# Mutating a nanobody against a LacI family regulator

The target is a LacI family transcriptional regulator from Burkholderiales: MSEMFNPPHPGETLREDVLPSLGLQVGEVADQLGVSRVTFSRVLNGRAGISPEMALRLEKWLGEERGGSAAAWLAQQAAYDLWQARKASKGRIARVKRLKTAVNGEGLALTM

The starting nanobody, numbered sequentially: QVQLVESGGGLVQAGGSLRLSCAASGFTFSNEWRHWYRQAPGKEREWVAAISGSGKKTHYADSVKGRFTISRDNAKNTVYLQMNSLKPEDTAVYYCNVVLGAGPYLGNSYWGQGTQVTVSA

Computed backbone of the complex, before any changes:
């Protein structure tokens, strides 16, 4: 199954999809999450990713019905990172060779 | 109980247009991303388009970009896929999808039953 192209940074999801429904200021959210306003603002602006600890804070804070599990936040971060990496490293990855084993037709060499 | 019902599929000639609808019922969706996927016979299901809860962000697969437009009407709890300049390669069952949870990727997924789109040469 193919996946969404160019997925958003999780900070965009917070800023555009989650926070507008809550009626809270950024400082209030940071206080409720137990992090500094600077730390939270960097996530919202895409300057920092969702760490495992931040994902756990979001899960506890929102509950799964409003914002999903910690695993969901981390998976969105991973999808974003992977998409960006595919774009940025296409030429370097193209140089990776297909797996070959010692028995895969290259004049067999056994190692023990 | 969350239900998604697609409609608007049918047979159309190449170059034609169709508009698919996906009506949701059960509970109000808030900030949920909605997706369209499609599956041609013998192929894996393919992501087509996505729209954010507010409707302000849209994403498209390269194969449909410029030809398809996703939109939503939150008052009707309905998502649309306007398909223009249709090609035989667009022939598939089209599914709408919602992911309950943050963002467009993960959480519990709900799927419609699908609507058939057939594009003849």
């Amino acid at each position: 199954m193919s996946e969404m192209f160019n997925p958003p940074h999780p900070g965009e999801t917070l800023r555009e999809d989650v926070l507008p429904s809550l009626g809270l200021q950024v400082g209030e959210v940071a206080d409720q999450l137990g992090v500094s306003r600077v730390t939270f603002s960097r996530v919202l602006n895409g300057r920092a990713g969702i760490s495992p600890e931040m994902a756990l804070r979001l899960e506890k804070w929102l509950g799964e019905e409003r914002g999903g599990s910690a695993a969901a936040w981390l998976a969105q971060q991973a999808a974003y990172d992977l998409w960006q990496a595919r774009k940025a490293s296409k030429g370097r990855i193209a140089r990776v060779k297909r797996l070959k084993t010692a028995v895969n037709g290259e004049g067999l060499a056994l190692t023990m | 109980q969350v239900q998604l019902v697609e409609s608007g599929g049918g047979l159309v000639q190449a170059g034609g247009s169709l508009r698919l609808s996906c009506a949701a019922s059960g509970f109000t969706f808030s900030n949920e991303w909605r997706h369209w996927y499609r599956q041609a016979p013998g192929k894996e299901r393919e992501w087509v388009a996505a729209i954010s809860g507010s409707g302000k962000k849209t994403h498209y697969a390269d194969s449909v970009k410029g030809r398809f437009t996703i939109s939503r009407d939150n008052a009707k709890n309905t998502v649309y896929l306007q398909m223009n300049s249709l090609k035989p390669e667009d022939t598939a069952v089209y599914y709408c999808n919602v992911v309950l949870g943050a963002g467009p990727y993960l959480g519990n997924s709900y799927w419609g039953q699908g609507t058939q789109v057939t594009v003849s040469a």

All structures and binding outcomes here are computed predictions, untested by experiment.

## Round 1: His35 to Lys, His59 to Asp, Pro104 to Ile

The starting nanobody is our template. Its His35 grazes the target's Met4, His59 rests on Met4 and hydrogen-bonds to the backbone of Phe5 and Asn6, and Pro104 meets Met4, Pro8 and Gln76.

I'd call this trio a loser for predicted binding. No reliable pose emerges. New charges beside a greasy methionine could be responsible, as could losing the rigid proline.

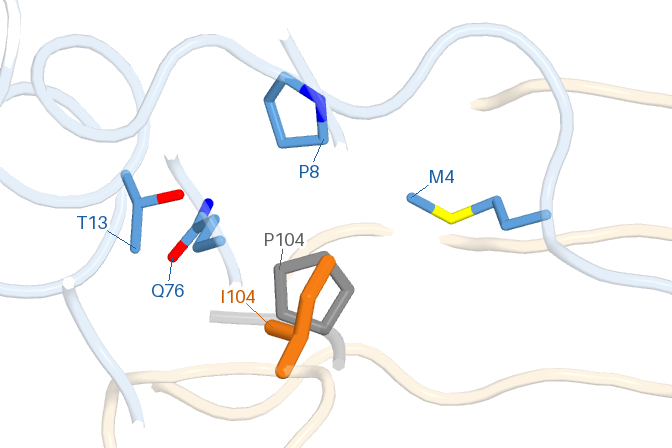
Pro104 to Ile near Met4, Pro8, Thr13 and Gln76, with the old side chain gray, the new one orange and target residues blue. In every panel, a dashed line is a polar contact in that particular model; only those that persist from model to model count as bonds in the text.

## Round 2: Ala50 to Met, Gly103 to Ala

Ala50, in CDR2, sits against the target's Met4, while Gly103, in CDR3, skims Thr13 and Gln76.

With these mutations, the binder is expected to bind less tightly. Its placement is uncertain. Methionine may crowd Met4, but neither change is tested alone.

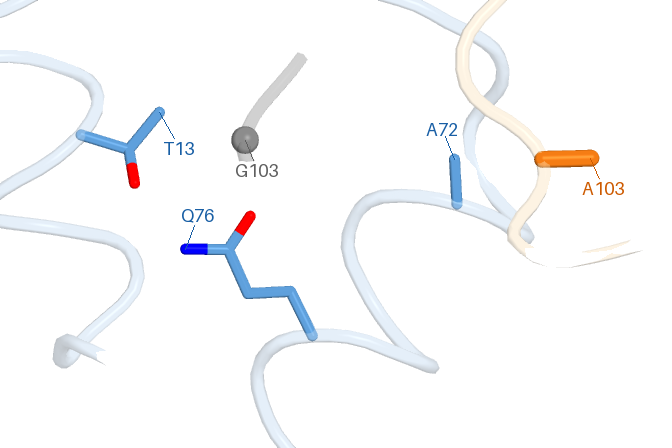
Gly103 to Ala, overlaid on the template's pose, with target Thr13, Ala72 and Gln76.

## Round 3: Gly103 to Glu, Pro104 to Tyr

Gly103 lies at the edge of the target's Thr13 and Gln76, and Pro104 nestles against Met4, Pro8 and Gln76.

If both mutations are made, the binder is predicted to bind worse. There is no dependable pose to inspect. Proline restricts the backbone, so replacing it may unsettle CDR3.

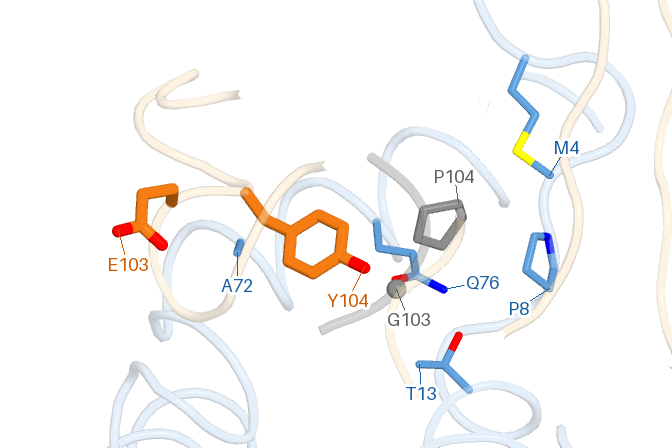
Gly103 to Glu and Pro104 to Tyr, overlaid on the template's pose, near target Met4, Pro8 and Gln76.

## Round 4: Gly53 to Asp, Leu106 to Thr

Gly53, in CDR2, brushes the target's Asp17. Leu106, in CDR3, covers Ala72 and Ala75 on a target helix.

Placed in the template, this pair shifts predicted binding unfavorably. The complex is unresolved, though repulsion between the new aspartate and Asp17 is a plausible cause.

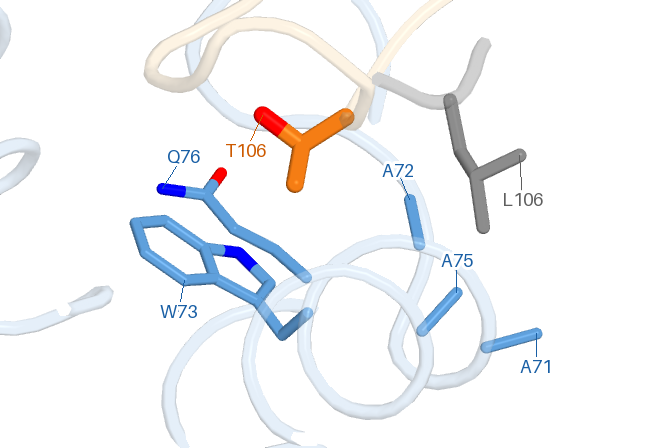
Leu106 to Thr, overlaid on the template's pose, beside target Ala72 and Ala75.

## Round 5: Pro104 to His, Tyr105 to Arg

Pro104 contacts the target's Met4, Pro8 and Gln76, and its neighbor Tyr105 leans on Glu3 and Ala79.

These mutations leave the binder's modelled hold looser. Arginine could in principle pair with Glu3, but no trustworthy pose supports that. Giving up both original rings may cost too much packing.

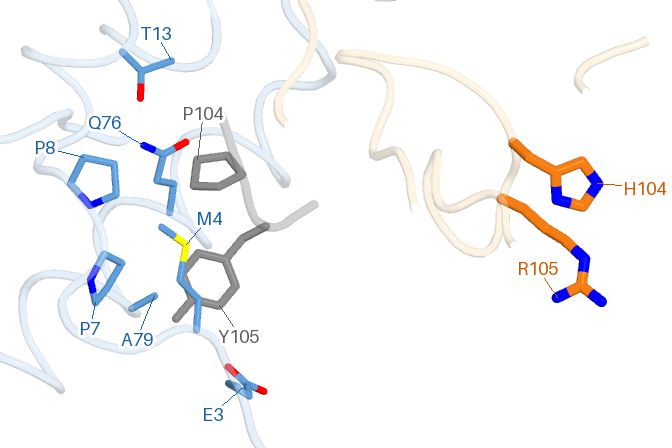
Pro104 to His and Tyr105 to Arg, overlaid on the template's pose, near target Glu3, Pro8 and Ala79.

## Round 6: His35 to Trp, Ala102 to Asn

His35 only just reaches the target's Met4, while Ala102 tucks against Gly67 and Trp73.

In silico, affinity declines relative to the template. The variant finds no convincing placement. Both replacements are larger and either might not fit.

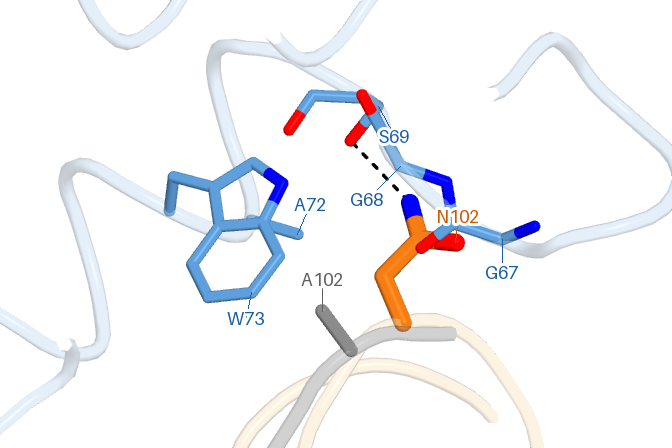
Ala102 to Asn beside target Gly67, Gly68 and Trp73.

## Round 7: Ser30 to Asn, Gly101 to Ser, Leu106 to Phe

Ser30 has no lasting target contact, Gly101 grazes the target's Gly67 and Gly68, and Leu106 lies over Ala72 and Ala75.

I'd call this combination a loser for predicted binding. Without a reliable pose the cause stays open, though added bulk in CDR3 is a candidate.

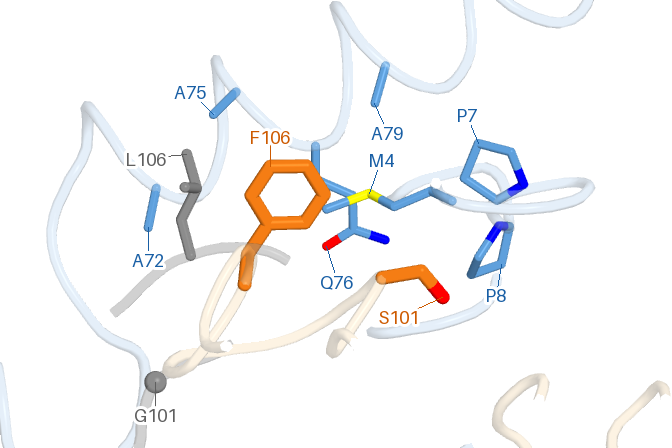
Leu106 to Phe and Gly101 to Ser, with target residues including Ala72, Ala75 and Gln76.

## Round 8: Asn31 to Phe

Asn31, in CDR1, touches the target's Asp17 and hydrogen-bonds to its backbone.

With phenylalanine here, the binder is expected to bind more tightly, and this becomes the template. The ring spans Asp17, Val18 and Arg66, and burying it against the valine and the arginine's long stem probably outweighs the lost hydrogen bond.

The pose also shifts. The binder's Trp33 and Ala50 pick up Phe5, and Ser54 gains a backbone hydrogen bond to Asp17. Trp33 gives up Met4 and its bond to Asp17, and Tyr37 leaves Met1.

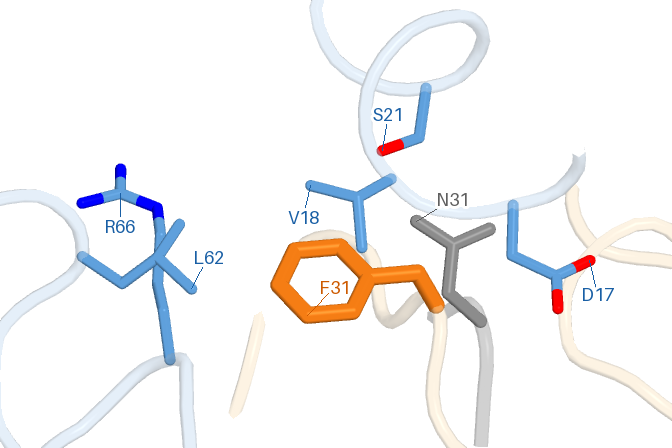
Asn31 to Phe among target Asp17, Val18, Ser21, Leu62 and Arg66.

## Round 9: Phe29 to Leu

Phe29, in CDR1, makes no consistent contact with the target.

If it becomes leucine, the binder is predicted to bind about equally well. Leucine makes no steady contact either, which likely explains the indifference. The template keeps Phe29.

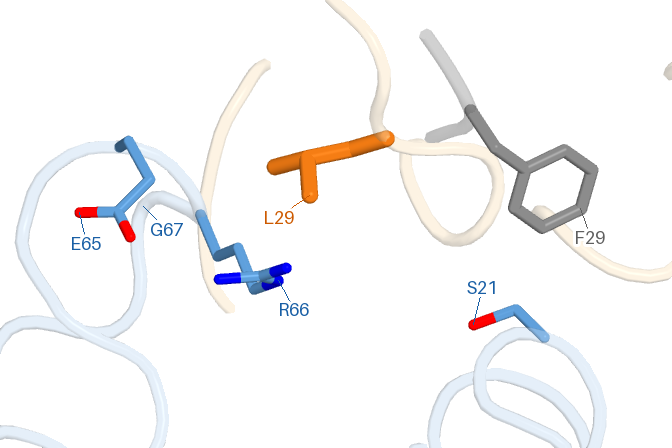
Phe29 to Leu, with target Ser21, Glu65, Arg66 and Gly67.

## Round 10: Pro104 to Ala

In the current template, Pro104 rests against the target's Phe5 and Pro8.

Alanine here shifts predicted binding very unfavorably, and no credible pose remains. This round isolates the proline. Since variants carrying Ile, Tyr or His here also lost, its ring probably supplies a loop shape or close fit that the others cannot.

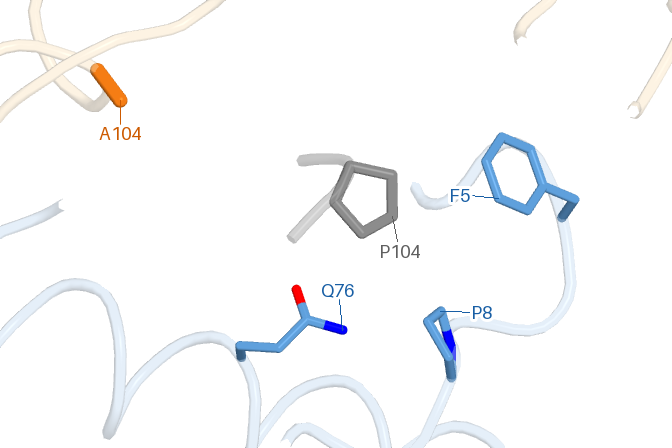
Pro104 to Ala, overlaid on the template's pose, with target Phe5, Pro8 and Gln76.

## Round 11: Phe31 to Ile, Gly101 to Leu, Tyr105 to His

Phe31 covers the target's Asp17, Val18 and Arg66, and Gly101 skims Gly67 and Gly68. Tyr105 now lies along Glu3, Met4, Phe5 and Pro7, hydrogen-bonding to the backbone of Met4 and Phe5.

The mutations leave the modelled hold far looser, with no clear bound arrangement. Replacing two well-engaged aromatics is a likely cost, though Leu101 may contribute.

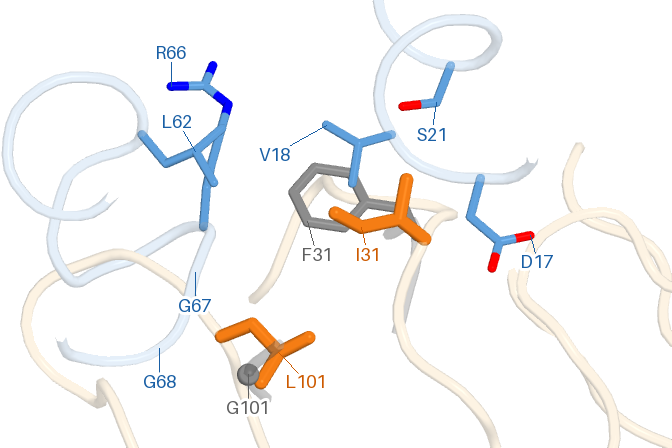
Phe31 to Ile and Gly101 to Leu, overlaid on the template's pose, near target Val18, Arg66 and Gly67.

## Round 12: Phe29 to Val, Gly53 to Leu, Tyr105 to Phe

Phe29 stays mostly clear of the target, Gly53 brushes its Asp17, and Tyr105 both contacts and hydrogen-bonds to its N-terminal stretch.

In silico, affinity falls below the template's, and the pose is uncertain. Losing the tyrosine hydroxyl could matter, as could a bulky side chain at position 53.

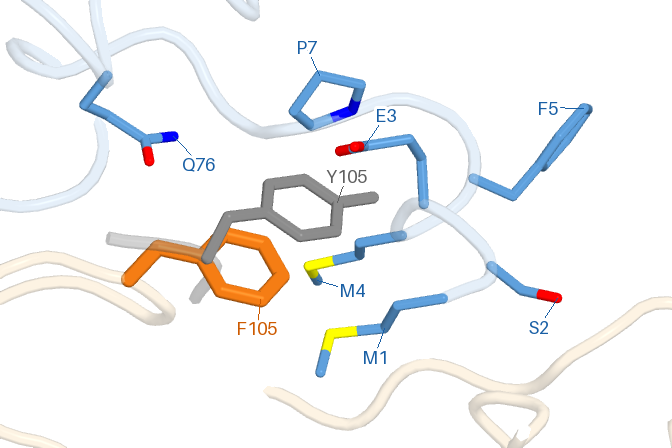
Tyr105 to Phe beside target Glu3, Met4, Phe5 and Pro7.

## Round 13: Glu32 to Tyr, Leu106 to Gly

Glu32, in CDR1, makes only glancing contact with the target's Arg66, and Leu106 sits on Ala75.

I'd call this pair a winner for predicted binding, and both enter the template. Tyr32 lies against Arg66 and hydrogen-bonds to its backbone, while Gly106 merely grazes Ala72. The binder's Ser30 gains a hydrogen bond to Ser21, and Ala102 a backbone bond to Gly67. Tyr105 loses its Met4 packing and its bond to Phe5.

Tyrosine's combination of ring and hydroxyl seems to suit Arg66, but a more flexible CDR3 could also help.

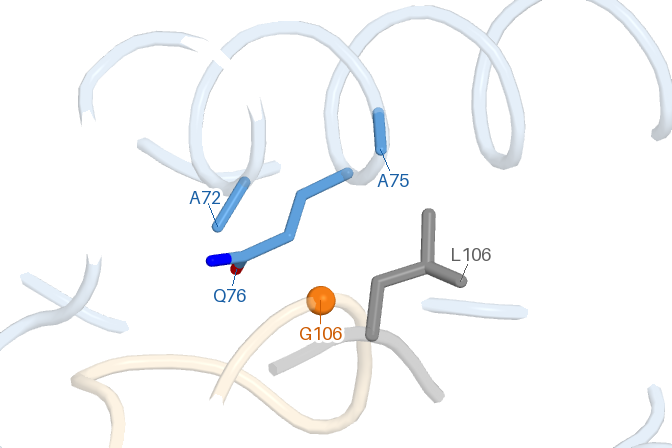
Leu106 to Gly beside target Ala72, Ala75 and Gln76.

## Round 14: Phe29 to Glu, Ser30 to Asp, Gly103 to Phe

Phe29 now touches the target's Leu22 and Arg66, Ser30 hydrogen-bonds to Ser21, and Gly103 skims Thr13 and Gln76.

With these mutations, the binder is expected to bind more tightly, and all three carry forward. Glu29 forms a salt bridge with Arg66, Asp30 keeps the Ser21 bond, and Phe103 settles against Gln76. The binder's Phe31 adds Leu22, while Ala102 loses its bond to Gly67. Charge pairing and the new ring's packing are both plausible contributors.

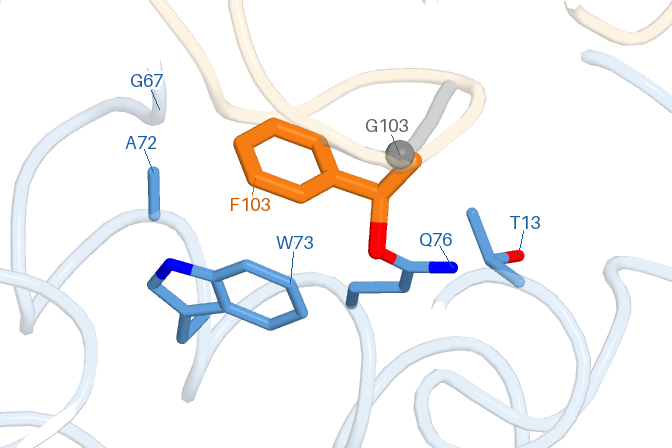
Gly103 to Phe, with target residues including Thr13, Trp73 and Gln76.

## Round 15: Gly53 to Trp

Gly53 still makes only light contact with the target's Asp17.

If tryptophan goes here, the binder is predicted to bind far worse, so glycine stays. The large ring hardly engages Asp17 or Ser21. The binder's Ser52 gains a hydrogen bond to Asp17, but Asp30 loses Ser21 and Phe31 comes off Asp17. The bulk appears to disturb neighboring contacts, consistent with the losing variants that carried Asp or Leu here.

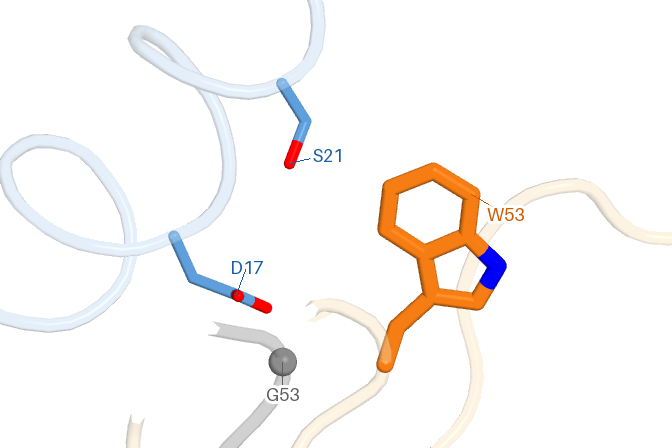
Gly53 to Trp near target Asp17 and Ser21.

## Round 16: Asp30 to Thr, Gly107 to Ala

Asp30 hydrogen-bonds to the target's Ser21, and Gly107, in CDR3, just brushes Ala72.

Placed in the template, this pair shifts predicted binding very favorably, and both are kept. Thr30 only grazes Ser21, but Ala107 fits against Ala71 and Ala72. The binder's Tyr32 gains a hydrogen bond to the Gly68 backbone, and Trp33 and Leu100 both bond to Thr13. Phe31 lets go of Ser21 and Leu22.

A methyl group plausibly suits this alanine-rich helix face, and removing a charge near the acidic Asp17 may also help. Their shares cannot be separated.

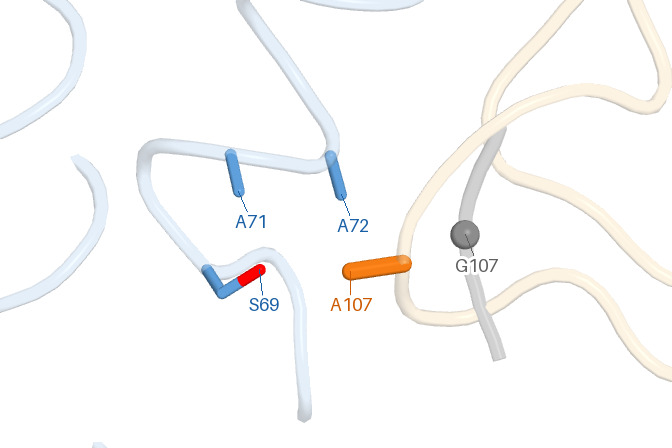
Gly107 to Ala beside target Ser69, Ala71 and Ala72.

## What this target wants from a binder

The best design is the round 16 template, predicted to bind far better than the start through a confidently modelled interface: QVQLVESGGGLVQAGGSLRLSCAASGFTETFYWRHWYRQAPGKEREWVAAISGSGKKTHYADSVKGRFTISRDNAKNTVYLQMNSLKPEDTAVYYCNVVLGAFPYGANSYWGQGTQVTVSA

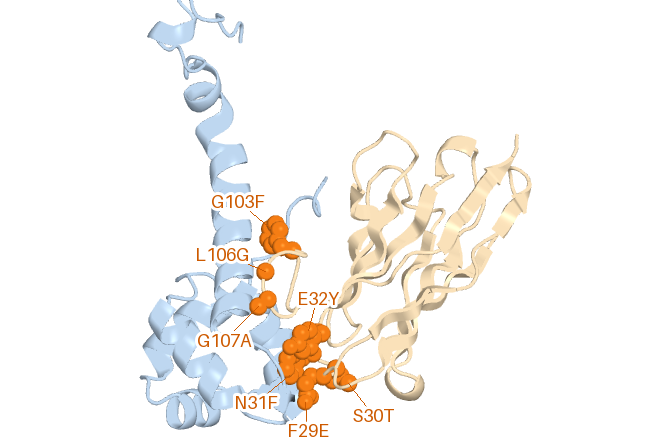
The final complex, with the target pale blue, the binder pale orange and side chains that differ from the start as orange spheres.

In CDR1, the predictions favor aromatic residues and a well-placed acid. Phe31, the only gain traced to a single mutation, covers the target's Asp17 and Val18. Tyr32 bonds to the backbone of Arg66 and Gly68, Glu29 pairs with Arg66, and Trp33 bonds to Thr13 and Asp17.

In CDR3, they favor a large ring at 103, proline at 104 and small residues at 106 and 107. Phe103 ends up against the target's Glu3, Pro7, Ala79, Tyr80 and Trp83, Pro104 against Met1, and Ala107 against Ala71 and Ala72. Tyr105 hydrogen-bonds to Glu3.

The best model also keeps the binder's Tyr37, Arg45, Trp47 and His59 along the target's N-terminal tail, and the positive Lys57 paired with Glu12 and Glu16.

The predictions argue most clearly against replacing Pro104 or adding bulk at Gly53. Changes to His35, Gly101 and Tyr105 appear only in losing combinations, so the case against them is weaker.